# Side-chain swaps in a nanobody against a cupin domain protein

The target was a cupin domain protein from Planctomycetota: MDIPQVINAGDASIGDMGQGYLVTGKNVDLRRWDEEPGNACQSSCRDYETVGYLISGQMEIEINGQCATLNPGDSWLVPAGAKHHYRIIETIVAIEATSPPGRFQHKDE

The starting nanobody, numbered sequentially along its chain, was: EVQLVESGGGLVQTGGSLRLSCTASGSITIFYKMGWYRQVPGTQYELVAGIYRSGRTNYEDSVKGRFTISRDNAKNTLYLQMNSLKPEDTGMYYCAGRDAKTRERSWGQGTQVTVSS

Predicted structure:
């Protein structure tokens, strides 16, 4: 019998890049980002698919050379293997889900 | 509570360099992110440069290529090397760290940087 998994926001583990690890399932995880304005990190290419949702702030995303500005309420998809880059325009709060879970097996390294 | 103390500010001519230091009263490894912030007259604080516990760094566009953030965990010290300084870099510079357990930000008291033309 599986017991519901609940993560209180204040108890979420924070990864070395500032990602807040929320719940992690067998096939998908959920993470939270809090980021300030500035040039985003280097372009990344991950072996998991990511979907995201912007709760507050403003950011720019570039995926495989295609750029878009994201406002609160917007969502995005980063396919597995896609080169992507973020730039924070106004302090953001966002959530992302990854499949397979990105937290383990060195996938976020 | 870990306390942060900045040093290394001062007056420098355009094109010059300064190195800011931020010494912590305890281990800086408790922070998932540390950074240097500056207050420009008439504005809120803005992140100038940040470094995550992973080693990932990020920079404000106007300082990229001129400023370098680094840290020395053994000395519990964060650094900002500022090269090719411009008058618009003038401001009060603050060190800050975000606690990995509480997400709370600890601030230093600031160090003044003044770049003369």
């Amino acid at each position: 019998m599986d017991i519901p998994q609940v993560i209180n926001a204040g108890d979420a583990s924070i990864g070395d890049m500032g990602q807040g690890y929320l719940v992690t399932g067998k096939n998908v995880d959920l993470r939270r980002w809090d980021e300030e304005p500035g040039n985003a990190c280097q372009s990344s290419c991950r072996d998991y698919e990511t979907v995201g949702y912007l709760i507050s702030g403003q950011m720019e995303i570039e995926i495989n050379g295609q750029c878009a500005t994201l406002n609160p309420g917007d969502s995005w998809l980063v396919p597995a293997g896609a080169k992507h880059h973020y730039r924070i325009i106004e302090t953001i709060v966002a959530i992302e889900a990854t499949s397979p879970p990105g937290r383990f097996q060195h996938k976020d390294e | 509570e870990v306390q942060l103390v900045e040093s290394g500010g001062g007056l420098v001519q355009t094109g010059g360099s300064l190195r800011l230091s931020c010494t912590a009263s305890g281990s800086i490894t408790i922070f998932y992110k540390m950074g240097w912030y500056r207050q420009v007259p008439g504005t809120q604080y803005e992140l100038v440069a940040g470094i995550y516990r992973s080693g990932r760094t990020n920079y404000e566009d106007s300082v990229k290529g001129r400023f370098t953030i680094s840290r020395d965990n053994a000395k519990n010290t964060l650094y900002l090397q500022m090269n090719s300084l411009k008058p618009e870099d003038t401001g009060m510079y603050y060190c800050a760290g975000r606690d990995a357990k509480t997400r709370e930000r600890s601030w230093g008291q600031g160090t003044q940087v003044t770049v003369s033309s």

All structures and effects described here were predicted by computer for the binding interface, not measured.

1. Swapping Asn58 to Ile, in CDR2, was predicted to improve binding. The asparagine had only grazed target Asn39, whereas isoleucine rested against both Asn39 and Ala40. A branched, nonpolar side chain probably covered this patch better. The mutant became the parent, the design on which further swaps were made.

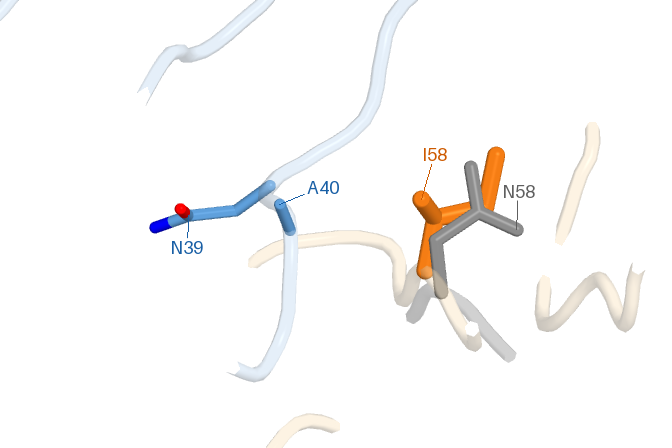
Asn58 to Ile, with the old side chain in gray, the new one in orange and target Asn39 and Ala40 in blue. These views use one predicted model apiece and draw its polar contacts as dashes; some don't hold up in repeat predictions, and the text doesn't count them.

2. With Tyr32 to Asp, in CDR1, the modelled interaction got much weaker. The ring had lain against target Ile14 and Gly18, and aspartate kept only Ile14. The pose shifted, and although new polar contacts formed elsewhere, binder Arg53 lost its backbone hydrogen bond, packing and salt bridge with target Asp16. That loss may have been the main cost.

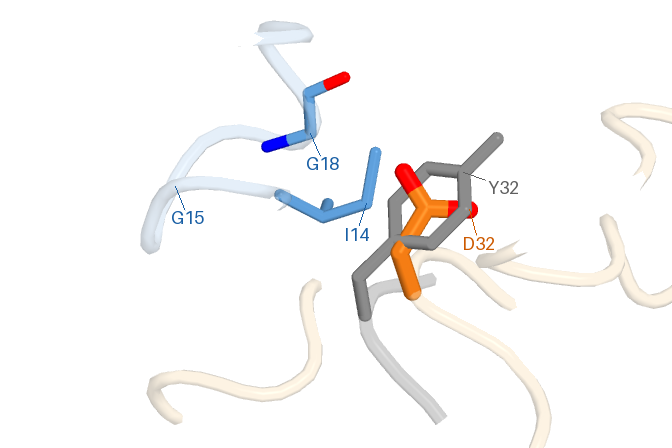
Tyr32 to Asp, near target Ile14, Gly15 and Gly18.

3. Lys33 to Asn in CDR1, together with Arg103 to Tyr in CDR3, came out far behind in the prediction. Lys33 had formed a salt bridge with target Glu36, while Arg103 had touched target Ile14 and hydrogen-bonded to the backbone of Ala9 and Ala12. The mutant had no reliable placement, so neither swap could be singled out.

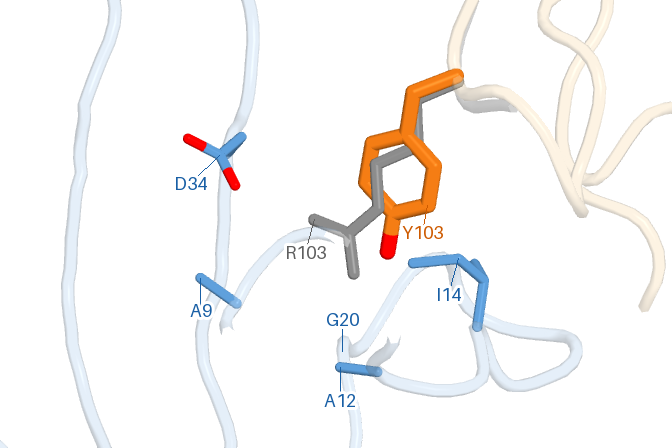
Arg103 to Tyr, overlaid on the parent's pose, near target Ala9, Ala12, Ile14, Gly20 and Asp34.

4. The predicted effect of Ser54 to His and Thr57 to Trp, both in CDR2, was negative. Histidine still bonded to target Asp16, but lacked serine's backbone pairing with it and its contact with target Met17. Tryptophan kept the backbone bond to target Cys41 and added contact with Gln42, while binder Lys64 let go of target Ala40. The extra bulk apparently did not repay these losses.

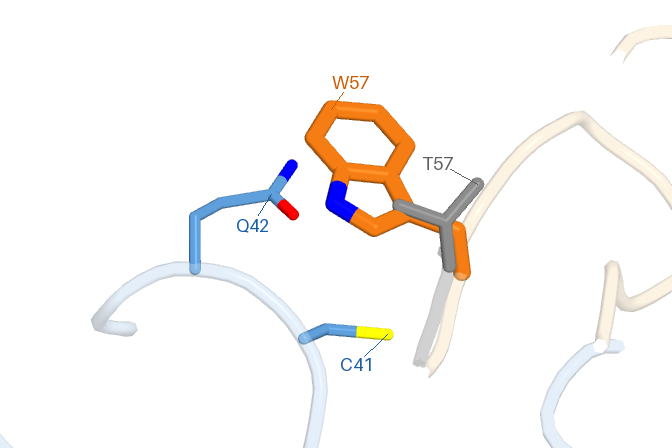
Thr57 to Trp, beside target Cys41 and Gln42.

5. Tyr59 to Asn, in CDR2, came out ahead in the prediction and was carried forward. The backbone hydrogen bond to target Asn39 survived, and both Asn59 and binder Thr57 now nestled against target Cys41. The smaller side chain may have let this stretch sit closer, outweighing a lost bond between binder Lys64 and target Ala40.

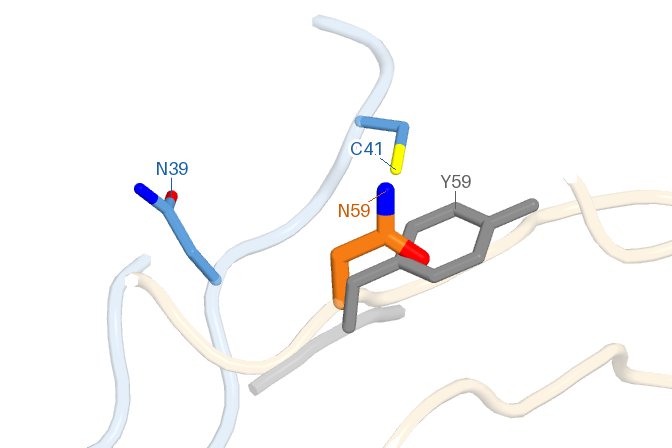
Tyr59 to Asn, with target Asn39 and Cys41.

6. Tyr32 to Asp, combined with Ala100 to Ser, Thr102 to Asn and Arg105 to Lys in CDR3, made the modelled interaction stronger. This time Asp32 kept both target Ile14 and Gly18. Ser100 leaned on Ile14, which alanine had hardly reached, Lys105 preserved the salt bridge to target Glu36, and position 102 remained without a steady partner. Binder Arg98 gained a salt bridge to target Glu35, and Arg103 changed backbone partners. No swap could take sole credit, but the cost of Asp32 evidently depended on its surroundings. All four entered the parent.

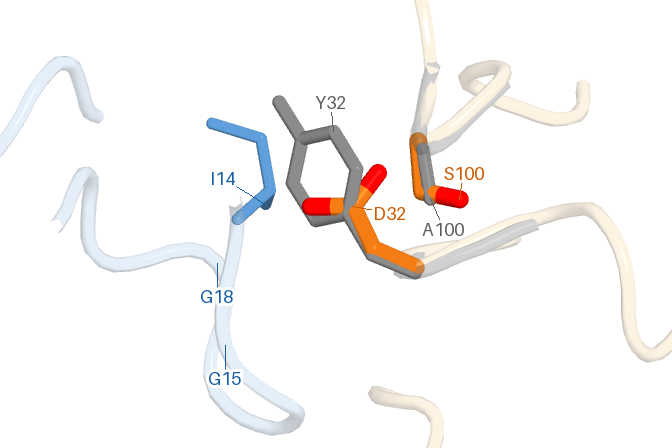
Tyr32 to Asp and Ala100 to Ser, near target Ile14, Gly15 and Gly18.

7. Arg53 to Tyr, Ile58 to Val, Arg98 to Ser and Arg103 to Met were together predicted to impair binding severely. No dependable pose emerged. In the parent, Arg53 and Arg98 had formed salt bridges with target Asp16 and Glu35. Removing so much positive charge opposite an acidic surface was a plausible cause, though the swaps were not separated.

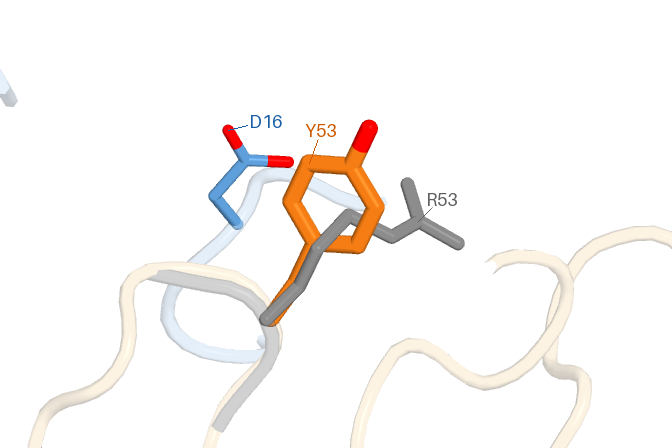
Arg53 to Tyr, overlaid on the parent's pose, beside target Asp16.

8. For Ser54 to Asn with Asn59 to Gln, the predicted effect was positive, and the pair joined the parent. Position 54 gave up its backbone bond and packing with target Asp16 for contact with Met17. Glutamine met target Asn39 and Cys41 just as asparagine had. Covering the nonpolar methionine may have helped, but the contacts did not clearly explain the gain.

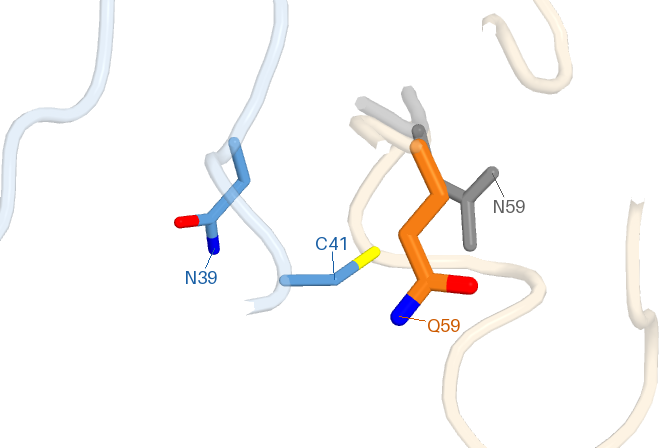
Asn59 to Gln, with target Asn39 and Cys41.

9. Ile58 to Lys fell far behind the parent in the prediction. Lysine made a salt bridge with target Glu35, bonded to the backbone of Glu36 and touched Gly38, but abandoned Asn39 and Ala40. Binder Arg56 also lost contact with target Met17. Burying a charge means stripping away its water, and the new salt bridge seemed a poor trade for isoleucine's snug fit.

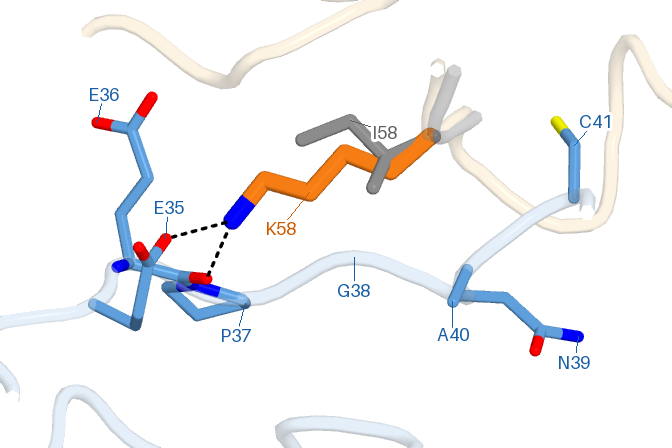
Ile58 to Lys, along the target stretch from Glu35 to Cys41.

10. The modelled interaction became much weaker with Lys105 to Val. Short and uncharged, valine could not replace the salt bridge to target Glu36 and found no stable partner. Binder Arg103 also lost its bonds to the backbone of target Gly18 and Asp34. Since both arginine and lysine at 105 had reached Glu36, a long, positive side chain appeared to be what mattered.

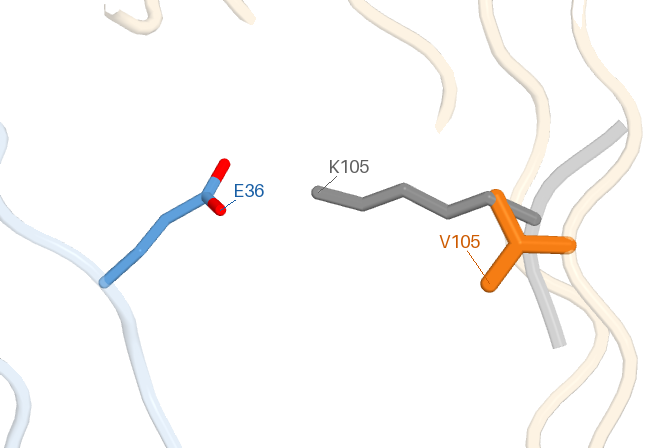
Lys105 to Val, opposite target Glu36.

11. Asp32 to Tyr, Thr57 to Leu, Ile58 to Asn and Arg103 to Trp had a strongly negative predicted effect. Tyr32 and Trp103 both touched target Ile14, but Arg103's hydrogen bonds were gone. Leucine lost threonine's bonds to target Cys41 and Gln42 and only brushed the surface, while Asn58 traded packing on target Asn39 and Ala40 for contact with Gly38 and a bond to the Asn39 backbone. Loosening of CDR2 was a likely contributor.

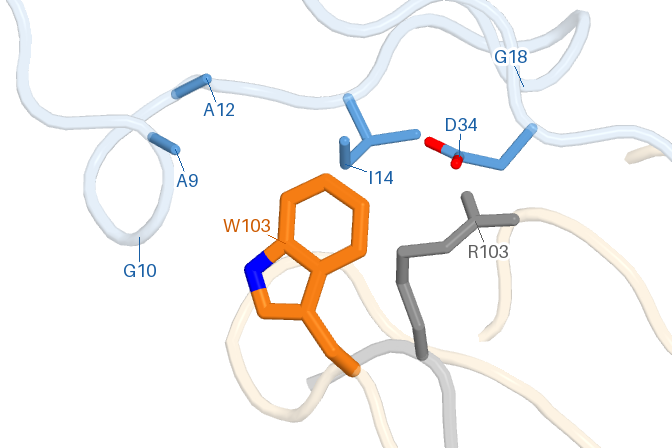
Arg103 to Trp, near target Ala9, Gly10, Ala12, Ile14, Gly18 and Asp34.

12. A mutant with Asp32 to Pro, Tyr52 to Asn, Ser100 to Tyr and Arg103 to Pro was predicted to bind far less well. Its position on the target was uncertain. In CDR2, Tyr52 had lain against target Met17 and Glu35 and hydrogen-bonded to the latter. Losing that ring could have hurt, as could the backbone constraints of proline or crowding at position 100.

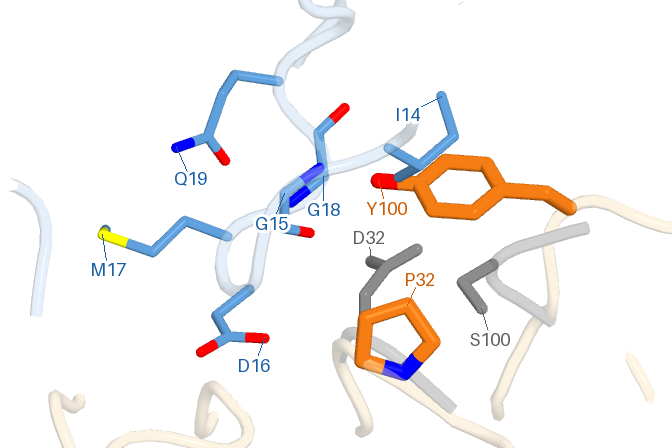
Ser100 to Tyr and Asp32 to Pro, overlaid on the parent's pose, along target Ile14 to Gln19.

13. Asp32 to Tyr, Arg53 to His, Thr57 to Met and Gln59 to Tyr left the mutant far behind in the prediction, without a trustworthy pose. Both tyrosines had been accommodated in the starting design, so suspicion fell more on the other swaps. Histidine, shorter and mostly neutral, was unlikely to keep the salt bridge to target Asp16, and methionine lacked the hydroxyl that threonine offered target Gln42.

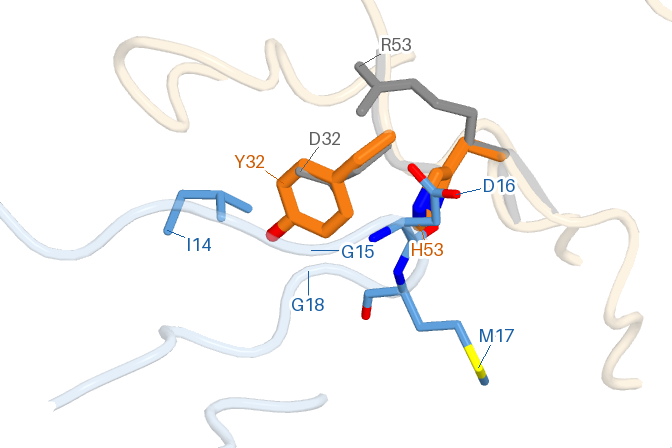
Asp32 to Tyr and Arg53 to His, overlaid on the parent's pose, along target Ile14 to Gly18.

14. Tyr52 to Trp was predicted to impair binding sharply. Tryptophan stayed on target Met17 and bonded to its backbone, but lost tyrosine's packing and hydrogen bond with Glu35. Binder Thr57 also lost its packing on target Cys41 and a bond to Gln42. The larger ring, lacking a hydroxyl, seemed to unsettle its CDR2 neighbours.

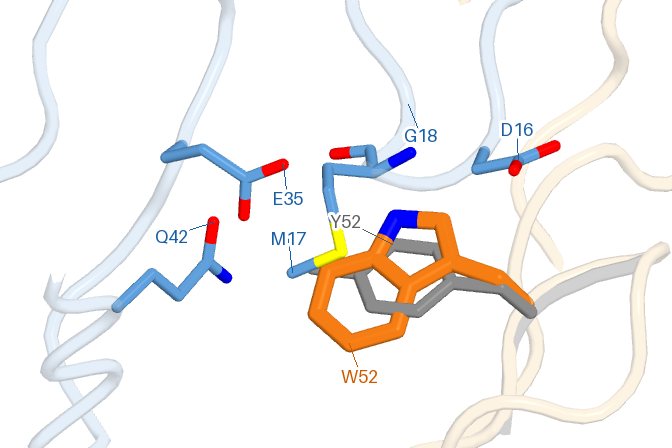
Tyr52 to Trp, with the parent overlaid on the mutant's pose, near target Asp16, Met17, Gly18, Glu35 and Gln42.

15. Arg103 to Lys left predicted binding about the same, and the parent was retained. Arginine had bonded to the backbone of target Gly18 and Asp34, whereas lysine made no lasting contact. Those bonds therefore seemed dispensable, which pointed to the lost salt bridge as the likelier cost in mutant 10. Whether the charge at 103 mattered stayed open.

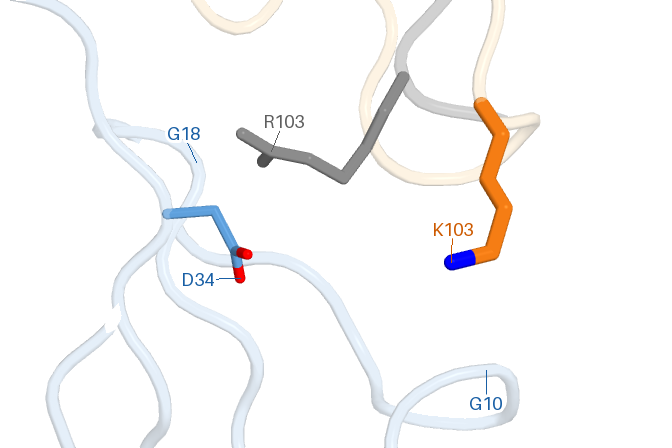
Arg103 to Lys, near target Gly10, Gly18 and Asp34.

16. With Asp32 to Glu, Tyr52 to Leu, Asn54 to Gly and Ser100 to Asp, the modelled interaction got far weaker, and no credible pose was found. The swaps replaced side chains that had touched target Met17, Glu35, Gly18 and Ile14, and added negative charge near an acidic surface. Either change might have been responsible.

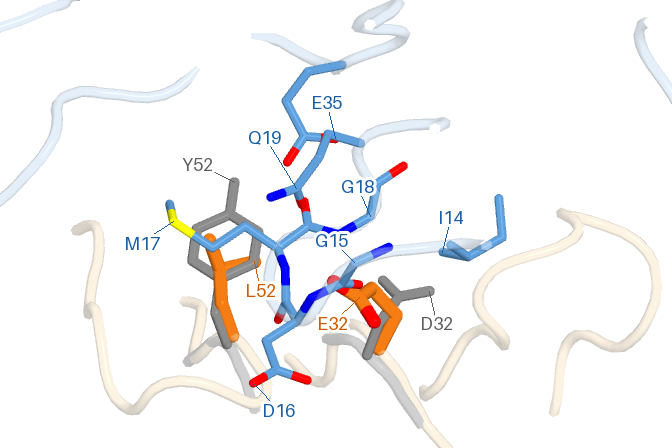
Tyr52 to Leu and Asp32 to Glu, overlaid on the parent's pose, near target Ile14 to Gln19 and Glu35.

The best design was mutant 8, which came out far ahead of the start in the prediction and had a confidently modelled interface. It carried Asp32, Asn54, Ile58, Gln59, Ser100, Asn102 and Lys105.

Its sequence was: EVQLVESGGGLVQTGGSLRLSCTASGSITIFDKMGWYRQVPGTQYELVAGIYRNGRTIQEDSVKGRFTISRDNAKNTLYLQMNSLKPEDTGMYYCAGRDSKNREKSWGQGTQVTVSS

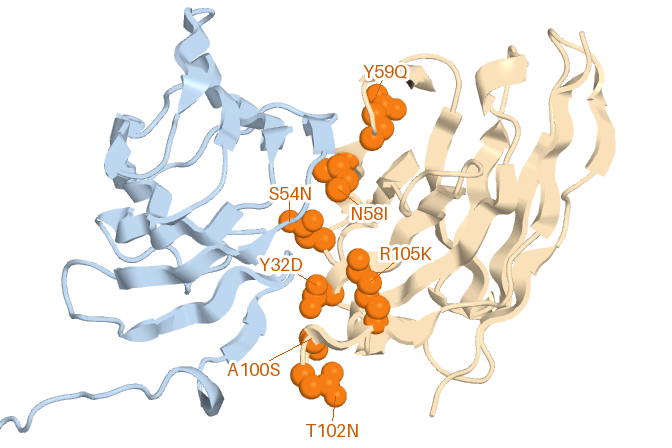
The whole final complex, with the target in pale blue, the binder in pale orange and side chains that differ from the start as orange spheres.

Overall, the predictions favored a binder that met the target's acidic residues with long, positive side chains: Arg53 at Asp16, Arg98 at Glu35, Lys33 at Glu35 and Glu36, and Lys105 at Glu36. Of these, only position 105 was tested alone. They also favored a close-fitting CDR2, with Tyr52 spanning target Met17 and Glu35, a small hydroxyl-bearing Thr57 at target Cys41 and Gln42, nonpolar Ile58 on target Asn39 and Ala40, and an amide side chain at 59 beside Cys41.

The models disfavored tryptophan at 52, lysine at 58 and valine at 105, and every combination that replaced Tyr52, Arg53 or Thr57 fell behind. Position 103 tolerated lysine, while Asp32 was accepted only alongside other swaps. In these predictions, a new contact was seldom worth disturbing the fit of CDR2.